# Fitting a helical minibinder to a PadR-like regulator

This site posed a mixed chemical problem: aromatic and aliphatic side chains that favor burial lay beside acids and bases that need water or a complementary charge. The target was a bacterial PadR-like transcriptional regulator, approached by a 64-residue minibinder with two helices. All structures and outcomes here were computed by prediction, not measured in an assay.

Target: MAKVNKTKYALLGVLSFEAGSGYDIKKFCDSSIGHFWNENYGHIYPMLKKMEEEELITKEVEQTEGRPAKNVYSITEKGKKELNEWLLLPVEQEPIRSEFLLKMFCSKDLPMENVIEKLEKLKKDCENELEEYVRIKNMLMNSKEMGKKILALVISTVTFGIYNTESKIKWCEDTIENLKKIEAL

Starting binder: SLYSNINLLKYAIFVAFMNAAYAEDKEDKAKGYSGEEKKERRRKRRDKFRDQLDEVDEYKKENQ

This is the structural model for those sequences.
């Protein structure tokens, strides 16, 4: 499936929470789903135009005193139906592409100290990332106003990040230990 | 860690927005507000959310 089709569904998903301009949509994505979903900003406005032509969204010019006029997009019933149909489809497996692992695989001619240094940096970066995920999870768990179902779904995206980051830390620790053992031989 | 604190603040703004949206939509339904009244309330909520995130992004630029 082309990357452009998945962008359409991310936009429909965001607009299913709240209408907004292209700028509002970008801000929503950055604050909410950016930790697991990167948007291609070069595609957002052509995609919004195509979605309007397909009647998945409507466009309305909004003018507020003291602000420039802007196009505000709203999801239609047709757009909601298309989003829901997509949500029911099986999840496509993500391509795996890790520069870190490629460099690990190719490092036979580098000093072991250089490889270990990269692992120590990755571990430290992951420790900082984990601290942030835990703070976000605690904030969500203290939310009292959000509907229970949406809160649980939002928390699940954060706990995925926690488990993934914990796994990376453990991998770094184990790999550093093993490489030091080999070097000592 | 500066990037981490900024992301936490942005997420807090998102959570506050979602809480406000849930509560206000529930109130709008209970009070029977007109379509135009609902739209205006949603616009105000949306603009506040955007403005708060813009403030965070401006802080980030000034403290890089």
């Amino acid at each position: 499936m082309a990357k452009v089709n998945k962008t359409k569904y991310a936009l429909l998903g965001v607009l299913s929470f709240e209408a907004g301009s292209g700028y509002d949509i970008k801000k929503f994505c950055d604050s909410s789903i950016g930790h697991f979903w990167n948007e291609n900003y070069g595609h957002i406005y052509p995609m919004l135009k195509k979605m309007e032509e397909e009647e998945l969204i409507t466009k309305e010019v909004e003018q507020t005193e003291g602000r420039p006029a802007k196009n505000v997009y709203s999801i239609t019933e047709k757009g909601k139906k298309e989003l829901n149909e997509w949500l029911l489809l099986p999840v496509e497996q993500e391509p795996i592409r890790s520069e870190f692992l490629l460099k690990m695989f190719c490092s036979k001619d580098l000093p072991m100290e250089n490889v270990i240094e990269k692992l120590e940096k990755l571990k430290k970066d992951c420790e900082n990332e984990l601290e942030e995920y835990v703070r976000i999870k605690n904030m969500l768990m203290n939310s009292k106003e959000m509907g229970k179902k949406i809160l649980a779904l939002v928390i699940s995206t954060v706990t995925f990040g926690i488990y993934n980051t914990e796994s990376k830390i453990k991998w770094c620790e184990d790999t550093i230990e093993n490489l030091k053992k080999i070097e000592a031989l | 860690s500066l990037y981490s604190n900024i992301n936490l603040l942005k997420y807090a703004i998102f959570v506050a927005f979602m809480n406000a949206a849930y509560a206000e939509d529930k109130e709008d339904k209970a009070k029977g507000y007109s379509g135009e009244e609902k739209k205006e309330r949603r616009r105000k909520r949306r603009d506040k959310f955007r403005d708060q995130l813009d403030e965070v992004d401006e802080y980030k630029k000034e403290n890089q």

Each variant was made from the current lead, initially the starting binder.

## 1. V15M

Binder Val15, in the first helix, rested against target Met139 and Leu140. The V15M variant tied with the current lead on predicted affinity and was not kept. Methionine also reached target Ser143 and Met146, so there was apparently room for it but little to gain.

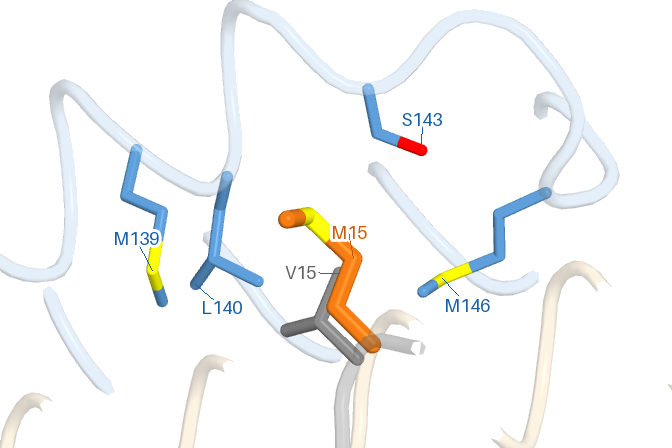
V15M beside target Met139, Leu140, Ser143 and Met146, with the old side chain gray, the new one orange and target residues blue. In every panel, a dashed line is a polar contact in that particular model; only those that persist from model to model count as bonds in the text.

## 2. K10L and M18A

In the binder's first helix, Lys10 grazed target Ser31, while Met18 met target Phe17 and Met146. The pair was predicted to make a far worse binder. Leu10 settled against Ser31, but Ala18 lost Phe17. Shortening methionine may have left a hydrophobic gap, though neither substitution was tested alone.

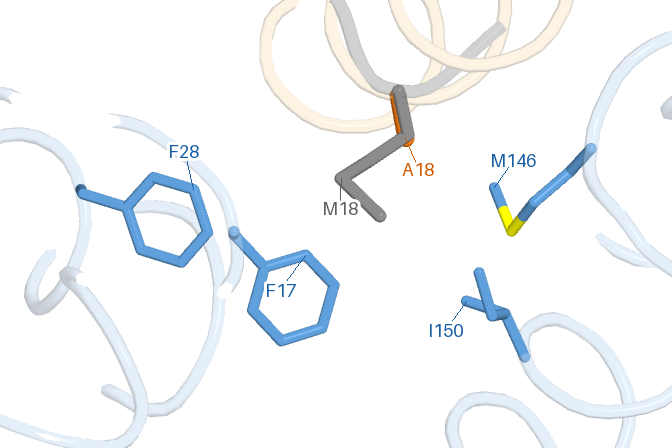
M18A with target Phe17, Phe28, Met146 and Ile150.

## 3. F14H and R50G

Binder Phe14 lay against target Phe28, Ser31 and Ser32; second-helix Arg50 touched target Tyr23 and paired with Asp24. Predicted affinity fell sharply. His14 hydrogen-bonded to both serines, while Gly50 offered only a backbone hydrogen bond to Tyr23. The lost salt bridge, glycine's flexibility or a more polar ring could each have contributed.

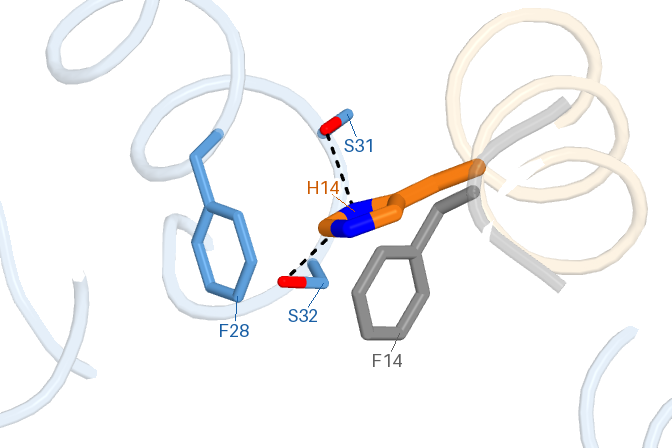
F14H with target Phe28, Ser31 and Ser32.

## 4. N19L and R50P

Binder Asn19 hydrogen-bonded to target Ser143 and the Met146 backbone; Arg50 bridged to target Asp24. This variant lost heavily on predicted affinity. Leu19 touched target Met139 and Met146, and Pro50 touched Tyr23, Asp24 and Lys27. Both gave up polar bonds, and proline may also have distorted the helix.

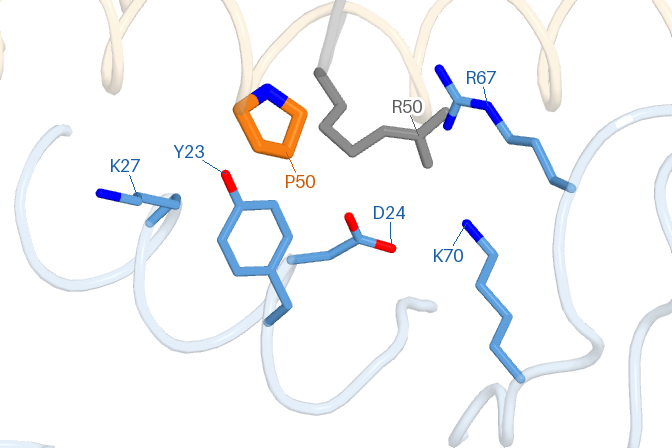
R50P with target Tyr23, Asp24, Lys27, Arg67 and Lys70.

## 5. L53F

Binder Leu53, in the second helix, contacted target Lys27 and Ser31. L53F was predicted to be a better binder and became the current lead. Phenylalanine kept the same partners, perhaps covering lysine's aliphatic stem more fully. Elsewhere, binder Met18 gained target Phe28, although binder Arg46 lost Asp24.

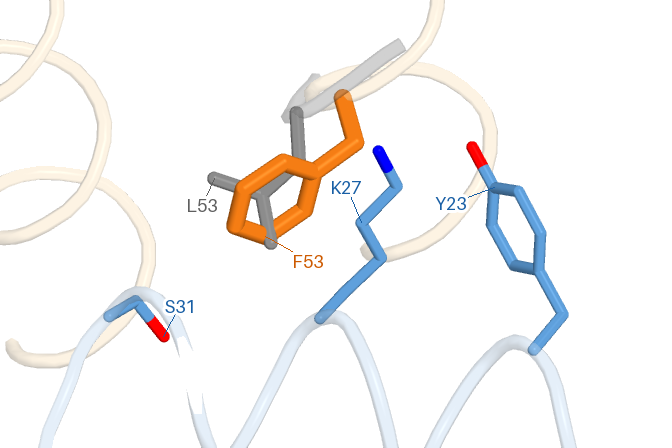
L53F with target Tyr23, Lys27 and Ser31.

## 6. K10L and R45Y

Binder Lys10 now rested on target Ser31, and second-helix Arg45 paired with target Glu18. Modelled affinity was greatly reduced. Leu10 retained Ser31, but Tyr45 found no stable partner. The missing salt bridge is a plausible cause, though K10L had also appeared in an earlier large loss.

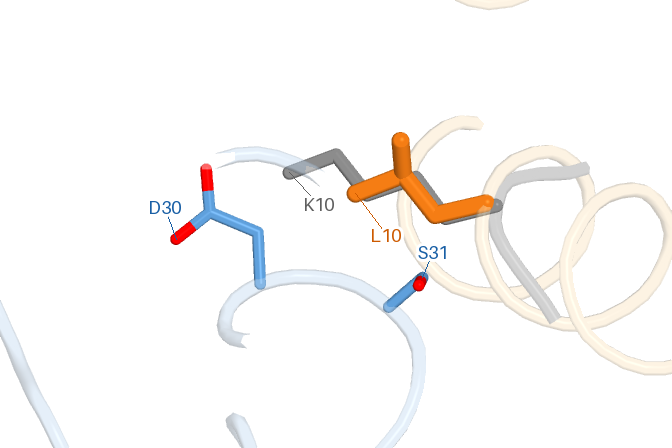
K10L with target Asp30 and Ser31.

## 7. N5I and N19I

Binder Asn5 brushed target Arg135, while Asn19 held its hydrogen bonds to the target's Ser143 loop. The variant fell far behind on predicted affinity. Ile5 met target Asn128 and Glu129; Ile19 touched Ser143 without bonding. As with leucine, losing the amide at position 19 may have loosened this end of the helix.

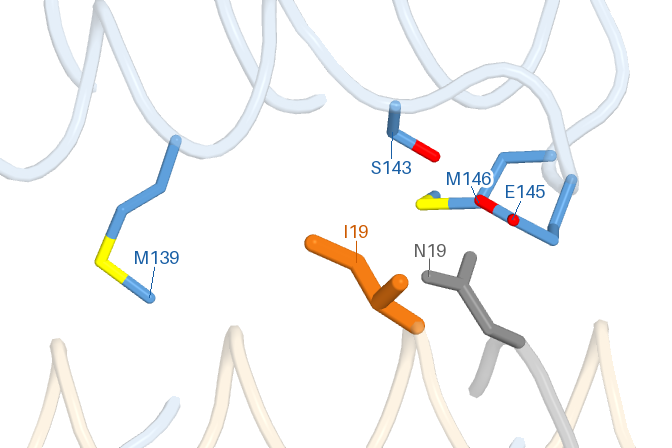
N19I with target Met139, Ser143, Glu145 and Met146.

## 8. Y3A and D57N

Binder Tyr3 had no persistent partner, and Asp57 formed a salt bridge with target Lys27. The change was predicted to be about neutral and was not kept. Ala3 stayed clear, and Asn57 only skimmed target Tyr23 and Lys27. This peripheral ion pair apparently mattered little.

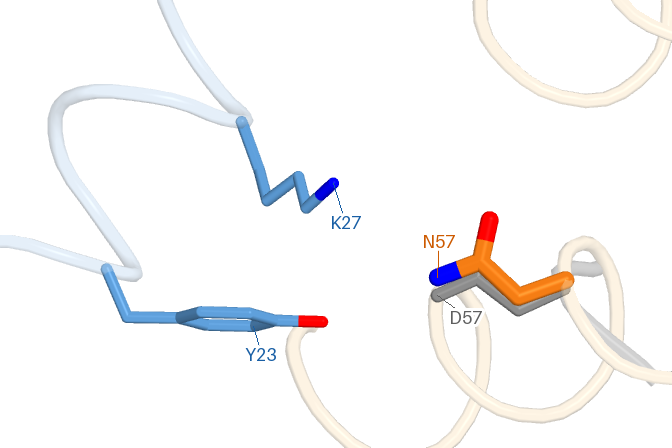
D57N with target Tyr23 and Lys27.

## 9. V15A and R50W

Binder Val15 touched target Met139; Arg50 lay against target Tyr23 and Lys70 and paired with Asp24. Predicted affinity dropped steeply. No reliable binding arrangement emerged, so contacts cannot explain the result.

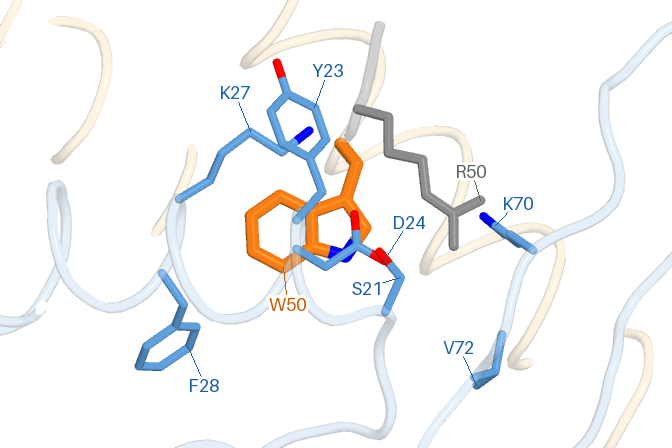
R50W with target residues including Tyr23, Asp24, Lys27 and Lys70.

## 10. R45V and F53L

Binder Arg45 paired with target Glu18, and Phe53 covered target Lys27 and Ser31. The variant lost on predicted affinity. Val45 made no lasting contact, although binder Arg42 took up Glu18. Leu53 kept both partners, but undoing the earlier gain could itself explain the decline.

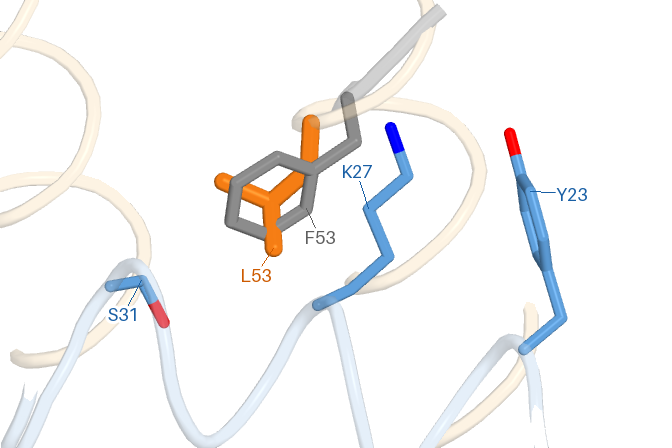
F53L with target Tyr23, Lys27 and Ser31.

## 11. R46N

Binder Arg46 formed a salt bridge with target Glu62, on a strand. R46N was predicted to be a worse binder. Asparagine instead hydrogen-bonded to the backbone of target Ala19. This lone substitution suggests that arginine's reach and charge were worth more than the new neutral bond.

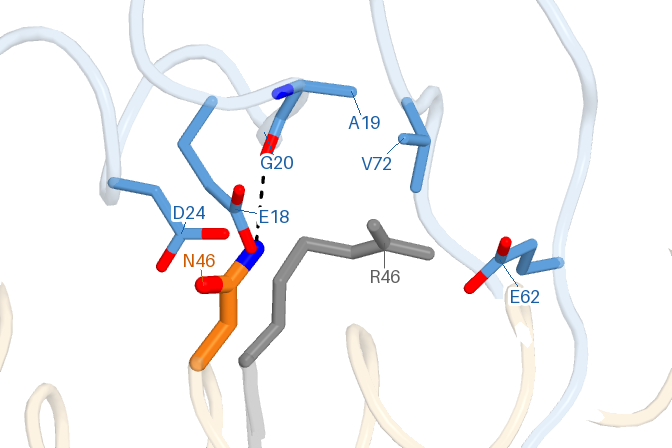
R46N with target residues including Glu18, Ala19, Asp24 and Glu62.

## 12. R46Q and R50Y

Binder Arg46 and Arg50 paired with target Glu62 and Asp24, respectively. Computed affinity was much reduced. Gln46 hydrogen-bonded to target Glu18 and the Ala19 backbone, while Tyr50 leaned on Tyr23, Asp24 and Lys27. Binder Arg42 and Arg43 picked up Glu62, apparently without making up for the two lost charges.

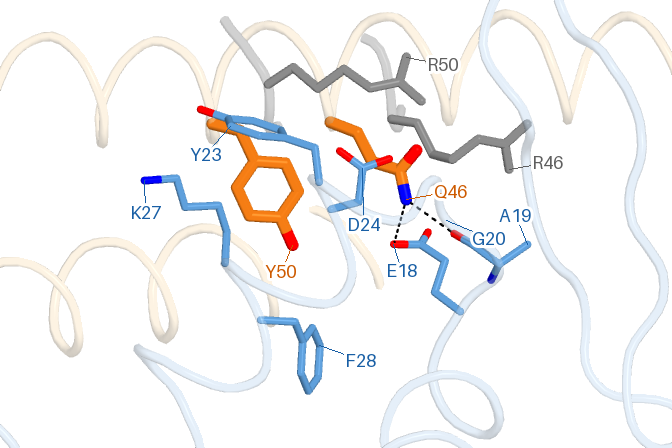
R46Q and R50Y with target residues including Glu18, Ala19, Tyr23 and Asp24.

## 13. F14W

Binder Phe14 sat against target Phe28, Ser31 and Ser32. F14W matched the current lead on predicted affinity and was set aside. The indole kept those neighbors and reached target Val154, so the larger ring seemed to fit without clear benefit.

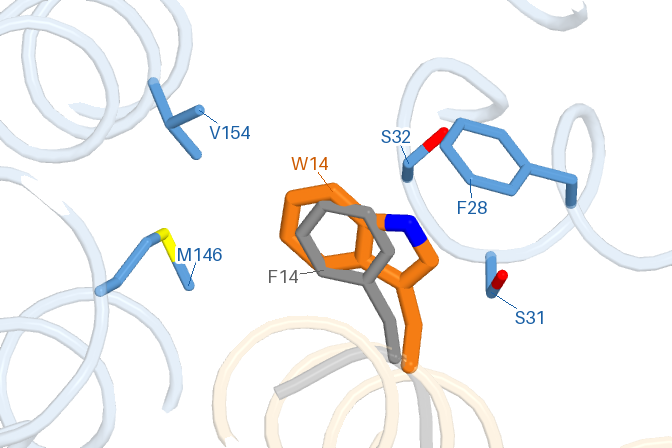
F14W with target Phe28, Ser31, Ser32, Met146 and Val154.

## 14. S4A and M18F

Binder Ser4 grazed target Glu132 and Arg135; Met18 nestled among target Phe17, Phe28 and Met146. The pair was predicted to bind far more weakly. Ala4 still brushed Glu132, while Phe18 gained target Ile150 but lost Phe28, as did binder Phe49. A rigid ring may suit this cluster less well than flexible methionine.

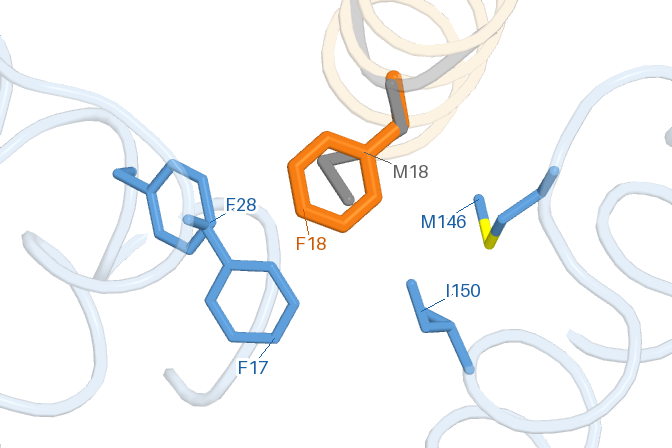
M18F with target Phe17, Phe28, Met146 and Ile150.

## 15. F14W and D47Q

Binder Phe14 contacted target Phe28, Ser31 and Ser32; second-helix Asp47 paired with target Arg67 but lay near acidic Glu62. Predicted affinity improved, and both substitutions entered the current lead. Trp14 added target Met146 and Val154, while Gln47 skimmed Thr64 and Arg67. Since F14W alone had tied, D47Q probably helped, alone or with tryptophan, perhaps by relieving repulsion from Glu62.

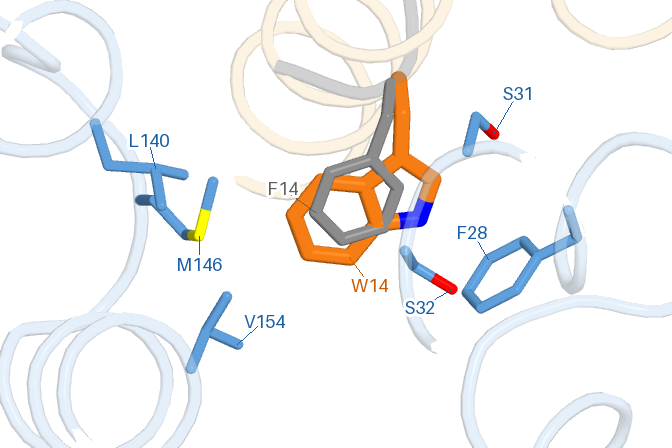
F14W with target Phe28, Ser31, Ser32, Leu140, Met146 and Val154.

## 16. K10Q and A21I

In the binder's first helix, Lys10 and Ala21 made only glancing contact with target Ser31 and Glu18, respectively. The variant won on predicted affinity, and both substitutions were kept. Gln10 remained marginal, Ile21 lay against Glu18, and binder Arg46 gained a salt bridge to that glutamate. Better coverage of Glu18 may explain the gain, though neither substitution was isolated.

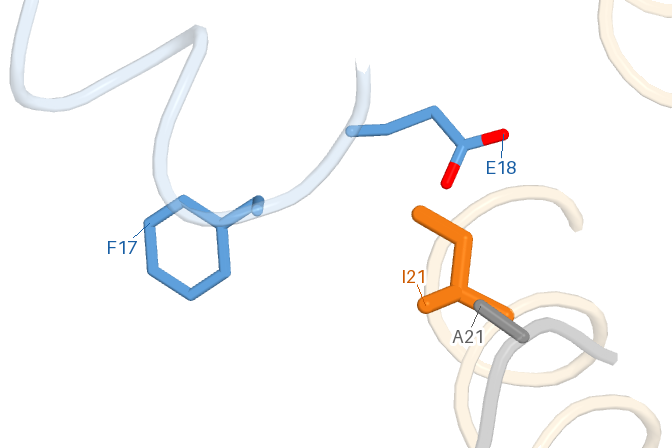
A21I with target Phe17 and Glu18.

## What this target wants

The best design carried K10Q, F14W, A21I, D47Q and L53F. It was predicted to bind far better than the start, with a confidently modelled interface.

Final binder: SLYSNINLLQYAIWVAFMNAIYAEDKEDKAKGYSGEEKKERRRKRRQKFRDQFDEVDEYKKENQ

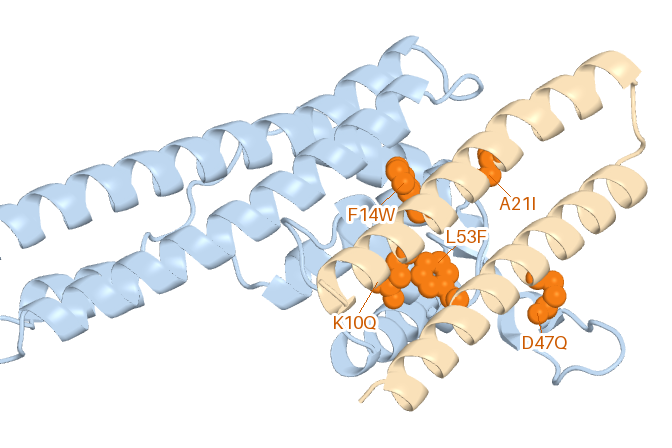
The final complex, with the target pale blue, the binder pale orange and side chains that differ from the start as orange spheres.

The predictions favor a largely hydrophobic first helix: binder Leu8 and Tyr11 against target Ile136, a large aromatic at position 14 over Phe28, and methionine at 18 among Phe17, Phe28 and Met146. They also favor polar Asn19 bonding to target Ser143 and, in combination, Gln10 with Ile21.

On the second helix, they favor binder arginines at 45, 46 and 50 facing target Glu18, Asp24 and Glu62, neutral glutamine at 47 alongside Trp14, and phenylalanine at 53 over target Lys27. The charge on binder Asp57 appeared dispensable.

The predictions argue against removing those arginines, replacing Met18 with alanine or phenylalanine, making position 19 aliphatic, or putting leucine at 10. Among these warnings, only the one for Arg46 rests on a single substitution; the others are inferred from pairs.